Client: The target is a MerR family transcriptional regulator from Actinomycetes: MRIGELAQRAGTSTRSLRYYEAQGLLPARRAANGHREYDESDLRLVQEIRSLLEIGFALEETRPFVECLRAGHASGDVCPASIEVYRRKLAELNAGIARLSEIRDRLAAQLETVSDLEGKRPCSR

The starting minibinder is: SPPLNEDEEDDFFFYAMDRIAAARRQGKLSPGELERLLAELRREFIAQGGDPDDEDFMAELRRQQ

This is the structural model for those sequences.
Amino acid sequence: MRIGELAQRAGTSTRSLRYYEAQGLLPARRAANGHREYDESDLRLVQEIRSLLEIGFALEETRPFVECLRAGHASGDVCPASIEVYRRKLAELNAGIARLSEIRDRLAAQLETVSDLEGKRPCSR
Amino acid sequence: SPPLNEDEEDDFFFYAMDRIAAARRQGKLSPGELERLLAELRREFIAQGGDPDDEDFMAELRRQQ
């Protein structure tokens, strides 16, 4: 298939596909007529990249999954390098949840303090 | 500035992607820092002749992050 069909089937732009080629995430292949040519394995690579971006991975983090698929595995997430990316992302998310929980707890405590002071206003006026 | 053609938009897209990736590698890209960088890149896009109403260009750039 050509780059236009690949972009349409993957739900992305030809601009993004050219960037993936420049980054070495998508193989650069040419037919005898000089046009860029792609197959179903290339579609699977782009779909993997898009799925990982959608759940919050950076483009650079997709590389181990792409390499895992290019090595012939049925899924990009079965290789040790891909599993390590998952573990790192999960640790980052858990750290973010802990920070947000701390902020929420500080705000709740401040709100309780302000509400208690409001209830202790003198009744004499 | 004259309007950007498709090749010039692609060149700016590559530049923008590389700039964001470089900032991320340096550890300089919290979610708030990313939004500030995207706002700066939008201003540069417009200053070079990018369409200020081209939400698809900026949306595509965001989808890569």
């Amino acid at each position: 298939m050509r780059i236009g069909e690949l972009a349409q089937r993957a739900g992305t732009s030809t601009r993004s596909l050219r960037y993936y080629e420049a980054q070495g995430l998508l193989p650069a292949r040419r037919a005898a007529n000089g046009h860029r040519e792609y197959d179903e394995s290339d579609l699977r690579l782009v779909q993997e990249i898009r799925s990982l971006l959608e759940i919050g991975f950076a483009l650079e983090e997709t590389r181990p999954f792409v390499e895992c698929l290019r090595a012939g595995h049925a899924s990009g997430d079965v290789c040790p390098a891909s599993i390590e990316v998952y573990r790192r992302k999960l640790a980052e998310l858990n750290a973010g949840i802990a920070r947000l929980s701390e902020i929420r707890d500080r705000l709740a405590a401040q709100l309780e303090t302000v509400s208690d002071l409001e209830g202790k206003r003198p009744c004499s006026r | 500035s004259p309007p950007l053609n498709e090749d010039e938009e692609d060149d700016f897209f590559f530049y923008a992607m590389d700039r964001i990736a470089a900032a991320r590698r340096q550890g300089k890209l919290s979610p708030g820092e990313l939004e500030r960088l995207l706002a700066e890149l939008r201003r540069e896009f417009i200053a070079q002749g990018g369409d200020p109403d081209d939400e698809d260009f900026m949306a595509e750039l965001r989808r890569q992050q």

Consultant: Every structure and binding outcome here is a computed prediction, not an experimental measurement.

Client: Evaluate D10E: a better binder, a worse one, or equivalent?

Consultant: A better binder, by prediction. In the binder's first helix, Asp10 lies against the target's Arg15 and forms salt bridges with both Arg15 and Arg18. Glu10 instead settles against Arg18 and keeps the bridge there. Glutamate carries the same negative charge one carbon farther out, which may let it meet that arginine more comfortably. This mutant becomes the parent, the design that new substitutions are made in and compared with.

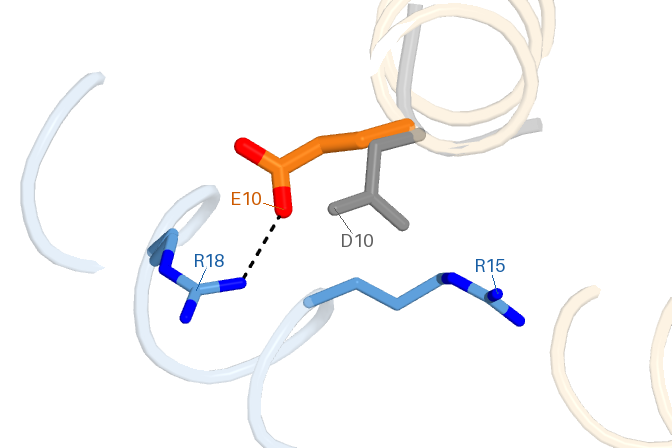
D10E beside the target's Arg15 and Arg18, with the old side chain in gray, the new one in orange and target residues in blue. These views use one predicted model apiece and draw its polar contacts as dashes; the discussion ignores those that don't recur across predictions.

Client: What does D54N+E55D do to binding?

Consultant: It is predicted to strengthen binding. The binder's position 54 is in a loop and position 55 is in its third helix. Neither has a lasting contact with the target before or after, so contacts don't explain the gain. The pair removes a negative charge from an acidic stretch and might steady the start of that helix, but neither substitution can be credited alone. Both join D10E in the parent.

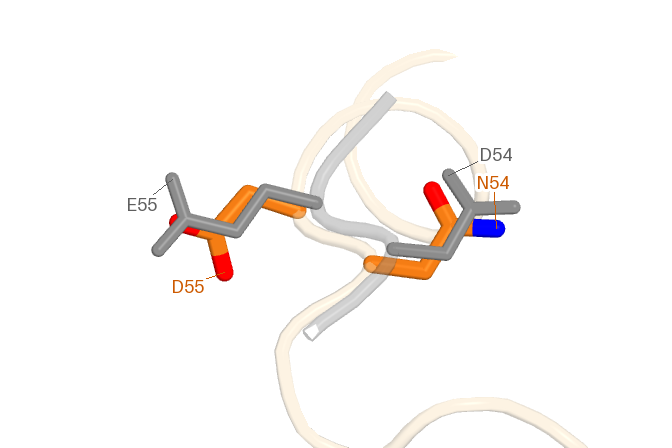
D54N+E55D on the binder, with no target residue near enough to be drawn.

Client: Is it true that F57H+E60D would leave binding unaffected?

Consultant: No, predicted binding drops sharply. Both positions are in the binder's third helix. His57 rests on the target's Arg15, as Phe57 does. Asp60 keeps Glu60's hydrogen bonds to the target's Ser13 and Ser16 and its salt bridge with Arg15, and also leans on that arginine. Elsewhere, the binder's Phe13 gains contact with Ser16, while its Glu9 loses a salt bridge with Arg15.

So much survives that the size of the drop is hard to explain. A smaller, more polar ring and a shorter acid may fit less well around Arg15, but their effects can't be separated. The parent stays as it is.

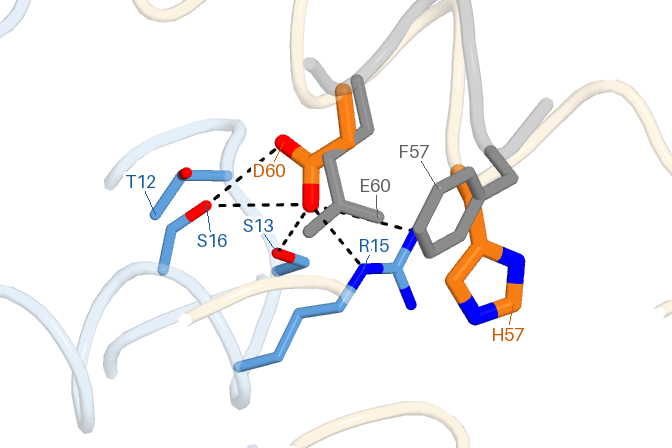
F57H+E60D with the target's Thr12, Ser13, Arg15 and Ser16.

Client: Could you check whether Q64K gives the target a stronger partner than the parent?

Consultant: The prediction is a much weaker one. Gln64, near the end of the binder's third helix, hydrogen-bonds to the target's Ser16 and Tyr20 and lies against the Tyr20 ring. With lysine, the binder has no reliable placement on the target. An amide can both donate and accept hydrogen bonds, whereas lysine's tip only donates and brings a positive charge to an arginine-rich surface. Either difference could matter. Gln64 stays.

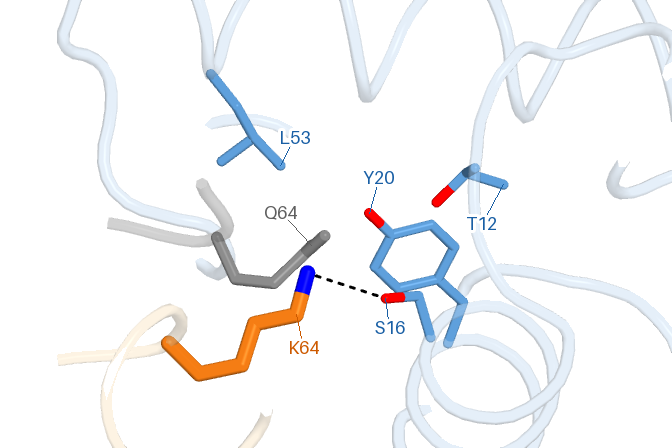
Q64K with the target's Thr12, Ser16, Tyr20 and Leu53.

Client: What would you expect Q64I to do to the strength of binding, if anything?

Consultant: Probably weaken it a great deal. Again the modelled complex is too uncertain to show new contacts. Isoleucine is uncharged, but its branched hydrocarbon side chain cannot replace glutamine's hydrogen bonds to the target's Ser16 and Tyr20. That suggests lysine's charge is not the whole problem. The parent is unchanged.

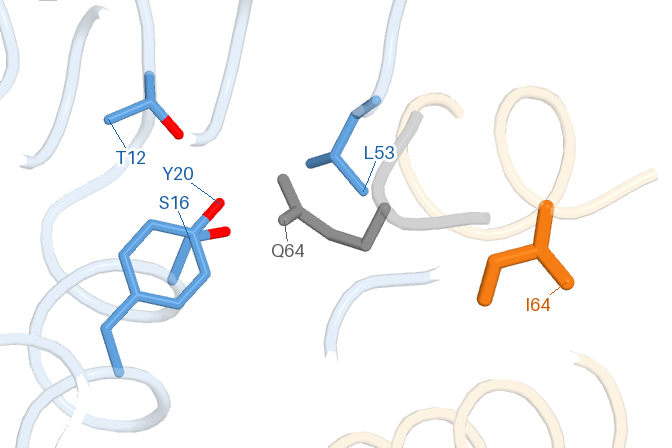
Q64I laid onto the parent's pose, with the target's Thr12, Ser16, Tyr20 and Leu53.

Client: How does Q64M compare: better, worse, or equivalent?

Consultant: Far worse, as predicted. Methionine is flexible and close to glutamine in length, and it does lie against the target's Ser16 and Tyr20. It hydrogen-bonds to neither, however. Filling the space apparently does not make up for leaving those hydroxyls without the amide. The parent keeps Gln64.

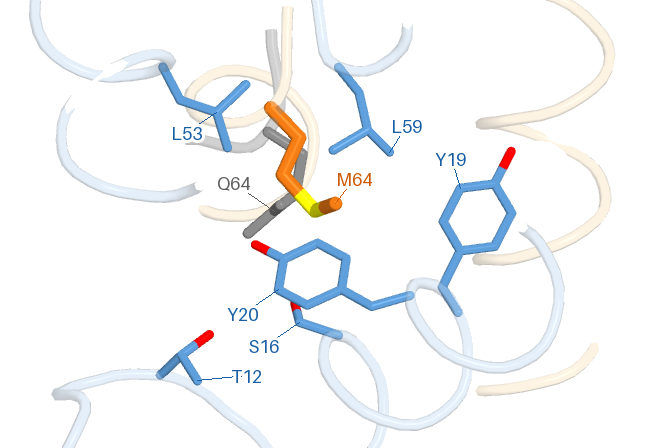
Q64M with the target's Thr12, Ser16, Tyr19, Tyr20, Leu53 and Leu59.

Client: What does Q64L do to binding?

Consultant: It greatly weakens predicted binding. Leu64 retains contact with the target's Tyr20, but the hydrogen bonds to Tyr20 and Ser16 are gone. Together with isoleucine and methionine, this suggests that the site needs a polar partner, whatever the shape of the hydrophobic group offered. Leucine is not kept.

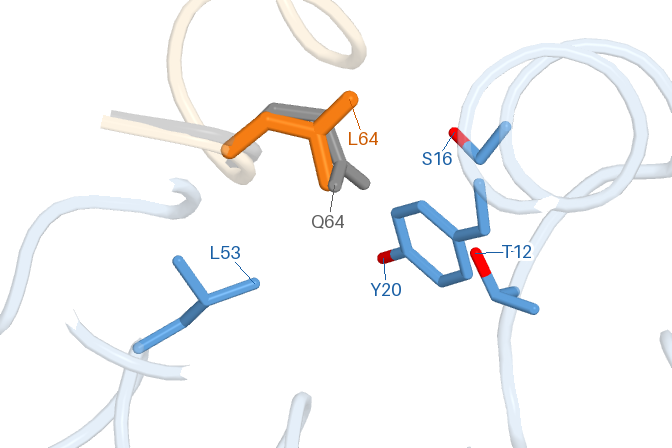
Q64L with the target's Thr12, Ser16, Tyr20 and Leu53.

Client: Would R24F leave binding unaffected?

Consultant: No, computed binding falls steeply. Arg24, in the binder's first helix, rests against Ala58 in a target loop. Phenylalanine might seem a natural neighbor for alanine, yet the mutant has no dependable bound arrangement. Arginine's flexible stem may fit where a rigid ring cannot, or its charge may help the acidic binder hold its shape. That contact alone does not settle it. Arg24 remains.

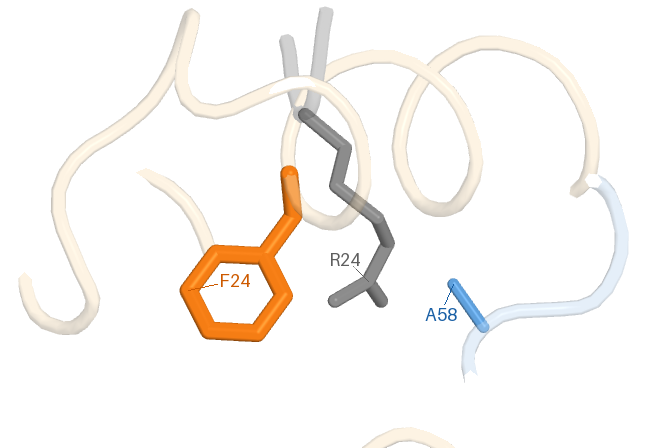
R24F laid onto the parent's pose, with the target's Ala58.

Client: Does F14D give the target a stronger partner than the parent?

Consultant: No, a far weaker one is predicted. Phe14, in the binder's first helix, lies against the target's Arg18 and Tyr19. Aspartate could in principle pair with the arginine, but no convincing complex emerges. The likely cost is the loss of a broad nonpolar ring that covers the arginine's stem and the neighboring tyrosine. The parent retains Phe14.

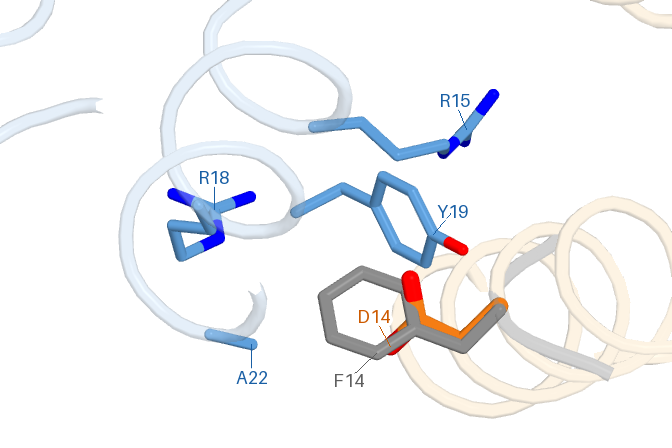
F14D laid onto the parent's pose, with the target's Arg15, Arg18, Tyr19 and Ala22.

Client: What would you expect from F13I?

Consultant: Probably much weaker binding. Phe13, also in the binder's first helix, sits against the target's Arg15. With isoleucine, the binder's position on the target becomes uncertain. Both side chains are hydrophobic, so the inference is that shape or aromatic character matters: a flat ring can lie along an arginine in a way that a short, branched group cannot. Phe13 stays.

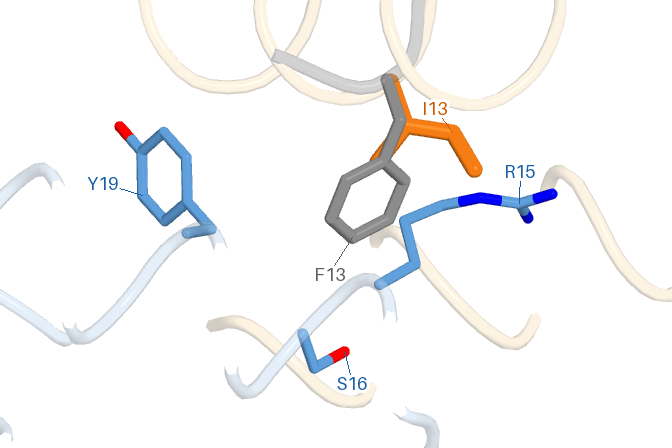
F13I laid onto the parent's pose, with the target's Arg15, Ser16 and Tyr19.

Client: Evaluate E60R+R63K: better, worse, or equivalent?

Consultant: A much worse binder in the prediction. In the binder's third helix, Glu60 hydrogen-bonds to the target's Ser13 and Ser16 and pairs with Arg15, while Arg63 only grazes the target's Leu53. The mutant gives no trustworthy pose. Putting a positive charge where an acid meets Arg15 is a plausible cause, though a contribution from R63K cannot be excluded. Neither is carried forward.

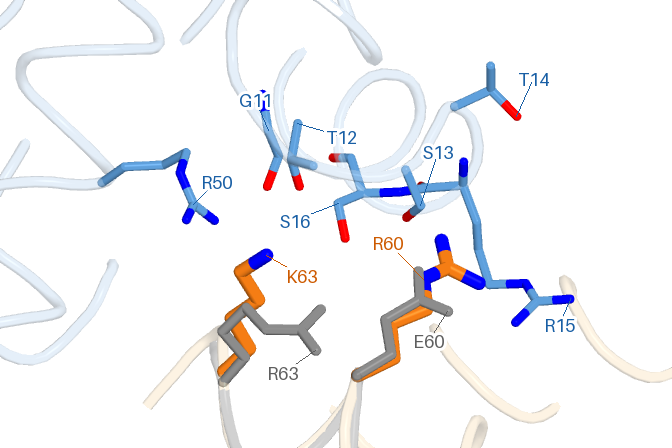
E60R+R63K laid onto the parent's pose, with the target's Gly11 through Ser16 and Arg50.

Client: What does R63W do to binding?

Consultant: Nothing notable; predicted binding holds steady. Where the binder's Arg63 just brushes the target's Leu53, Trp63 lies against both Leu53 and Arg50. The binder's Glu60 also gains packing against the target's Arg15. This position seems to have room for a large ring, but added contact need not bring added affinity. With no clear gain, the parent keeps Arg63.

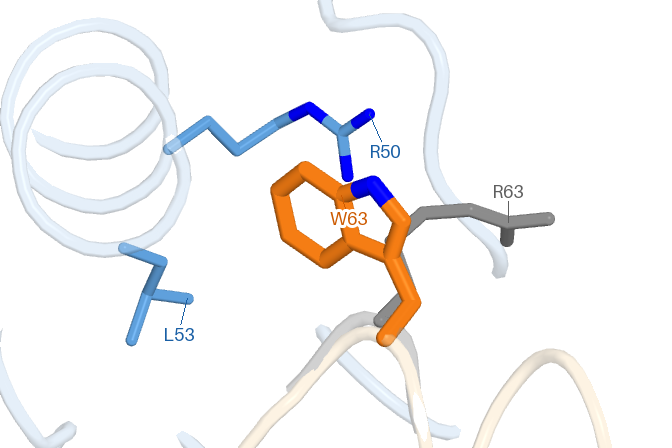
R63W with the target's Arg50 and Leu53.

Client: Is it true that Q64N would leave binding unaffected?

Consultant: No, binding is predicted to rise. Asparagine has glutamine's amide on a side chain one carbon shorter. Asn64 preserves the hydrogen bonds to the target's Ser16 and Tyr20, still lies against Tyr20, and adds a hydrogen bond to the target's Arg50. The binder's Arg63 also gains a backbone hydrogen bond with Arg50, although its Glu60 gives up the one to Ser16.

The shorter reach may draw this end of the helix into a better fit. It also agrees with the lysine and hydrophobic mutants, which all lack the amide. Q64N joins D10E, D54N and E55D in the parent.

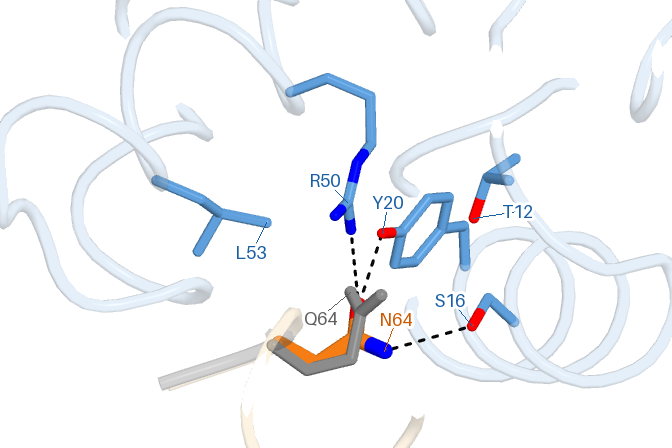
Q64N with the target's Thr12, Ser16, Tyr20, Arg50 and Leu53.

Client: Could you check whether F14Y makes a stronger partner than the parent?

Consultant: It makes a much weaker one, by prediction. The binder's Phe14 lies on the target's Arg18 and Tyr19. Tyr14 hydrogen-bonds to the backbone of both, and its packing shifts to Tyr19 and the target's Ala22. The binder's Phe13 gains contact with Tyr19, while its Glu10, which touches the target's Arg15 in the current parent, loses that contact.

Accommodating the hydroxyl may pull the ring off Arg18 at a cost the new bonds do not repay. With the aspartate result, this points to a preference for a nonpolar ring. Phe14 stays.

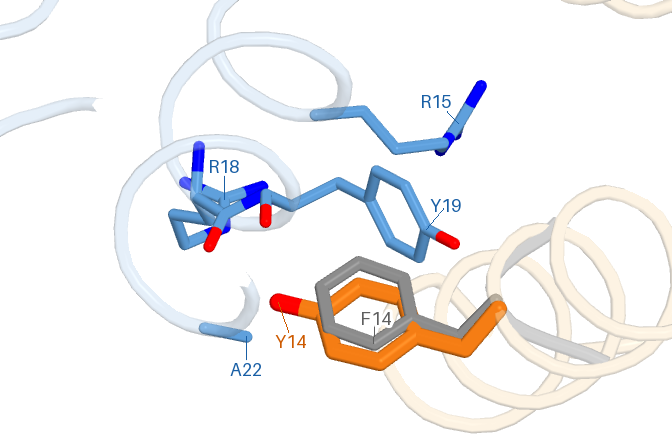
F14Y with the target's Arg15, Arg18, Tyr19 and Ala22.

Client: What would you expect D18L+R24W to do?

Consultant: Probably weaken binding severely. In the binder's first helix, Asp18 hydrogen-bonds to the target's Tyr19, and Arg24 rests on the target's Ala58. The mutant cannot be placed with any certainty. Leucine cannot make that hydrogen bond, and tryptophan puts a ring where phenylalanine already fares badly. Either could be responsible, so this does not establish that Asp18 is essential. The parent takes neither.

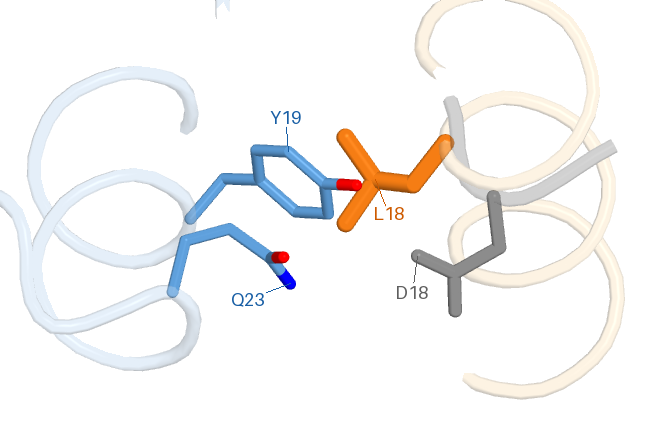
D18L laid onto the parent's pose, with the target's Tyr19 and Gln23.

Client: Is M17L better, worse, or equivalent?

Consultant: Far worse, according to the prediction. Met17, in the binder's first helix, lies against the target's Tyr19, and with leucine no well-defined complex is found. The substitution looks conservative, but leucine is shorter and branched. Methionine's flexible chain and polarizable sulfur may suit the tyrosine ring better. Met17 is retained.

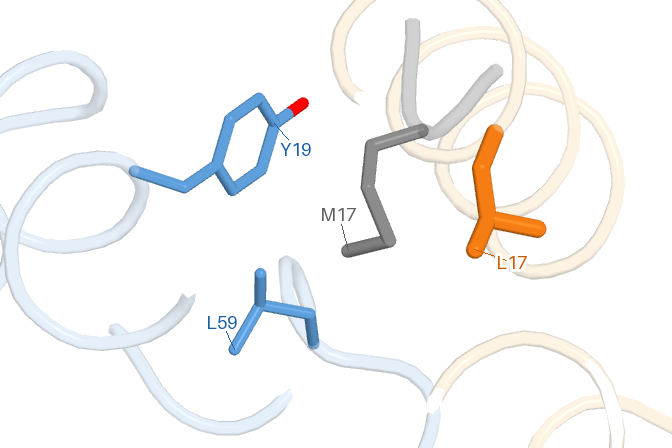
M17L laid onto the parent's pose, with the target's Tyr19 and Leu59.

Client: What does N64G do to binding?

Consultant: It weakens predicted binding greatly. Asn64's hydrogen bonds to the target's Ser16, Tyr20 and Arg50 disappear, as does its packing on Tyr20. Gly64 only skims the target's Leu53 and Leu59. The binder's Glu60 recovers its hydrogen bond to Ser16, but its Arg63 loses the backbone bond with Arg50. Asparagine's advantage therefore seems to come from a well-placed amide rather than smallness alone. Asn64 stays.

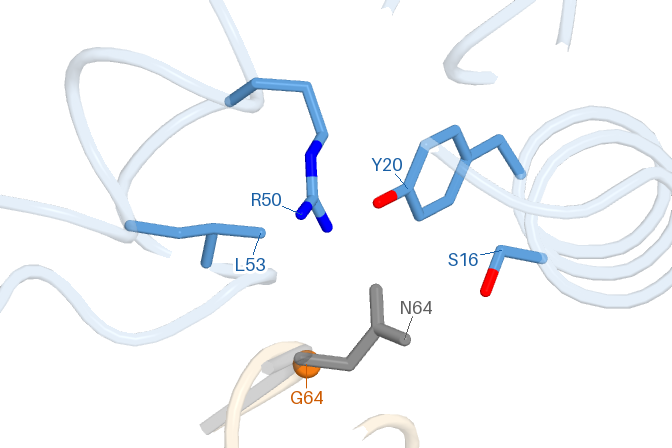
N64G with the target's Ser16, Tyr20, Arg50 and Leu53.

Client: Which design is best overall?

Consultant: The one carrying D10E+D54N+E55D+Q64N. It is predicted to bind far better than the starting design, with a confidently modelled interface. Its sequence is: SPPLNEDEEEDFFFYAMDRIAAARRQGKLSPGELERLLAELRREFIAQGGDPDNDDFMAELRRNQ

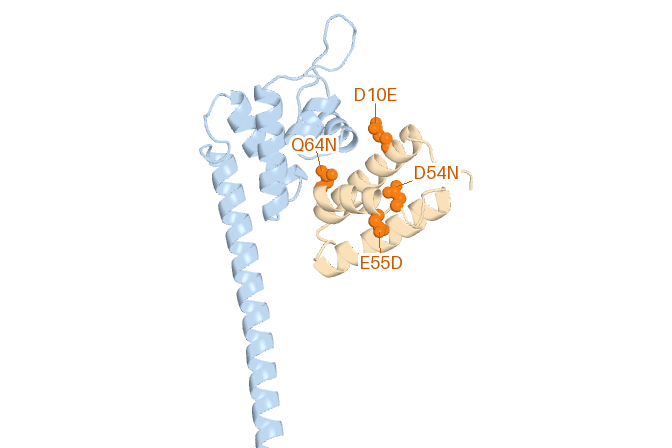
The whole final complex, with the target in pale blue, the binder in pale orange and the side chains that differ from the start as orange spheres.

Client: What does this target want from a binder?

Consultant: The predictions favor acids and aromatic rings around the target's Arg15 and Arg18. The binder's Glu9 and Glu60 pair with Arg15, and Glu60 also hydrogen-bonds to the target's Ser13. At binder position 10, glutamate is preferred to aspartate and pairs with Arg18. Phe13 and Phe57 cover Arg15, while Phe14 spans Arg18 and the target's Tyr19. That tyrosine also meets the binder's flexible Met17 and hydrogen-bonds to its Asp18, and the binder's Arg24 rests on the target's Ala58.

The clearest preference is for an amide at binder position 64, ideally asparagine, which links the target's Ser16, Tyr20 and Arg50. Position 63 tolerates arginine or tryptophan. Asn54 and Asp55 are favored as a pair, without steady target contact.

The predictions argue against hydrophobic residues, lysine or glycine at binder position 64, aspartate or tyrosine at 14, isoleucine at 13, leucine at 17 and phenylalanine at 24. The evidence for keeping Asp18, Phe57 and Glu60 is less direct, since they change only in paired substitutions, and Glu9 is untested. Overall, the predictions favor keeping the nonpolar packing intact while adjusting the reach of polar groups that already suit their partners.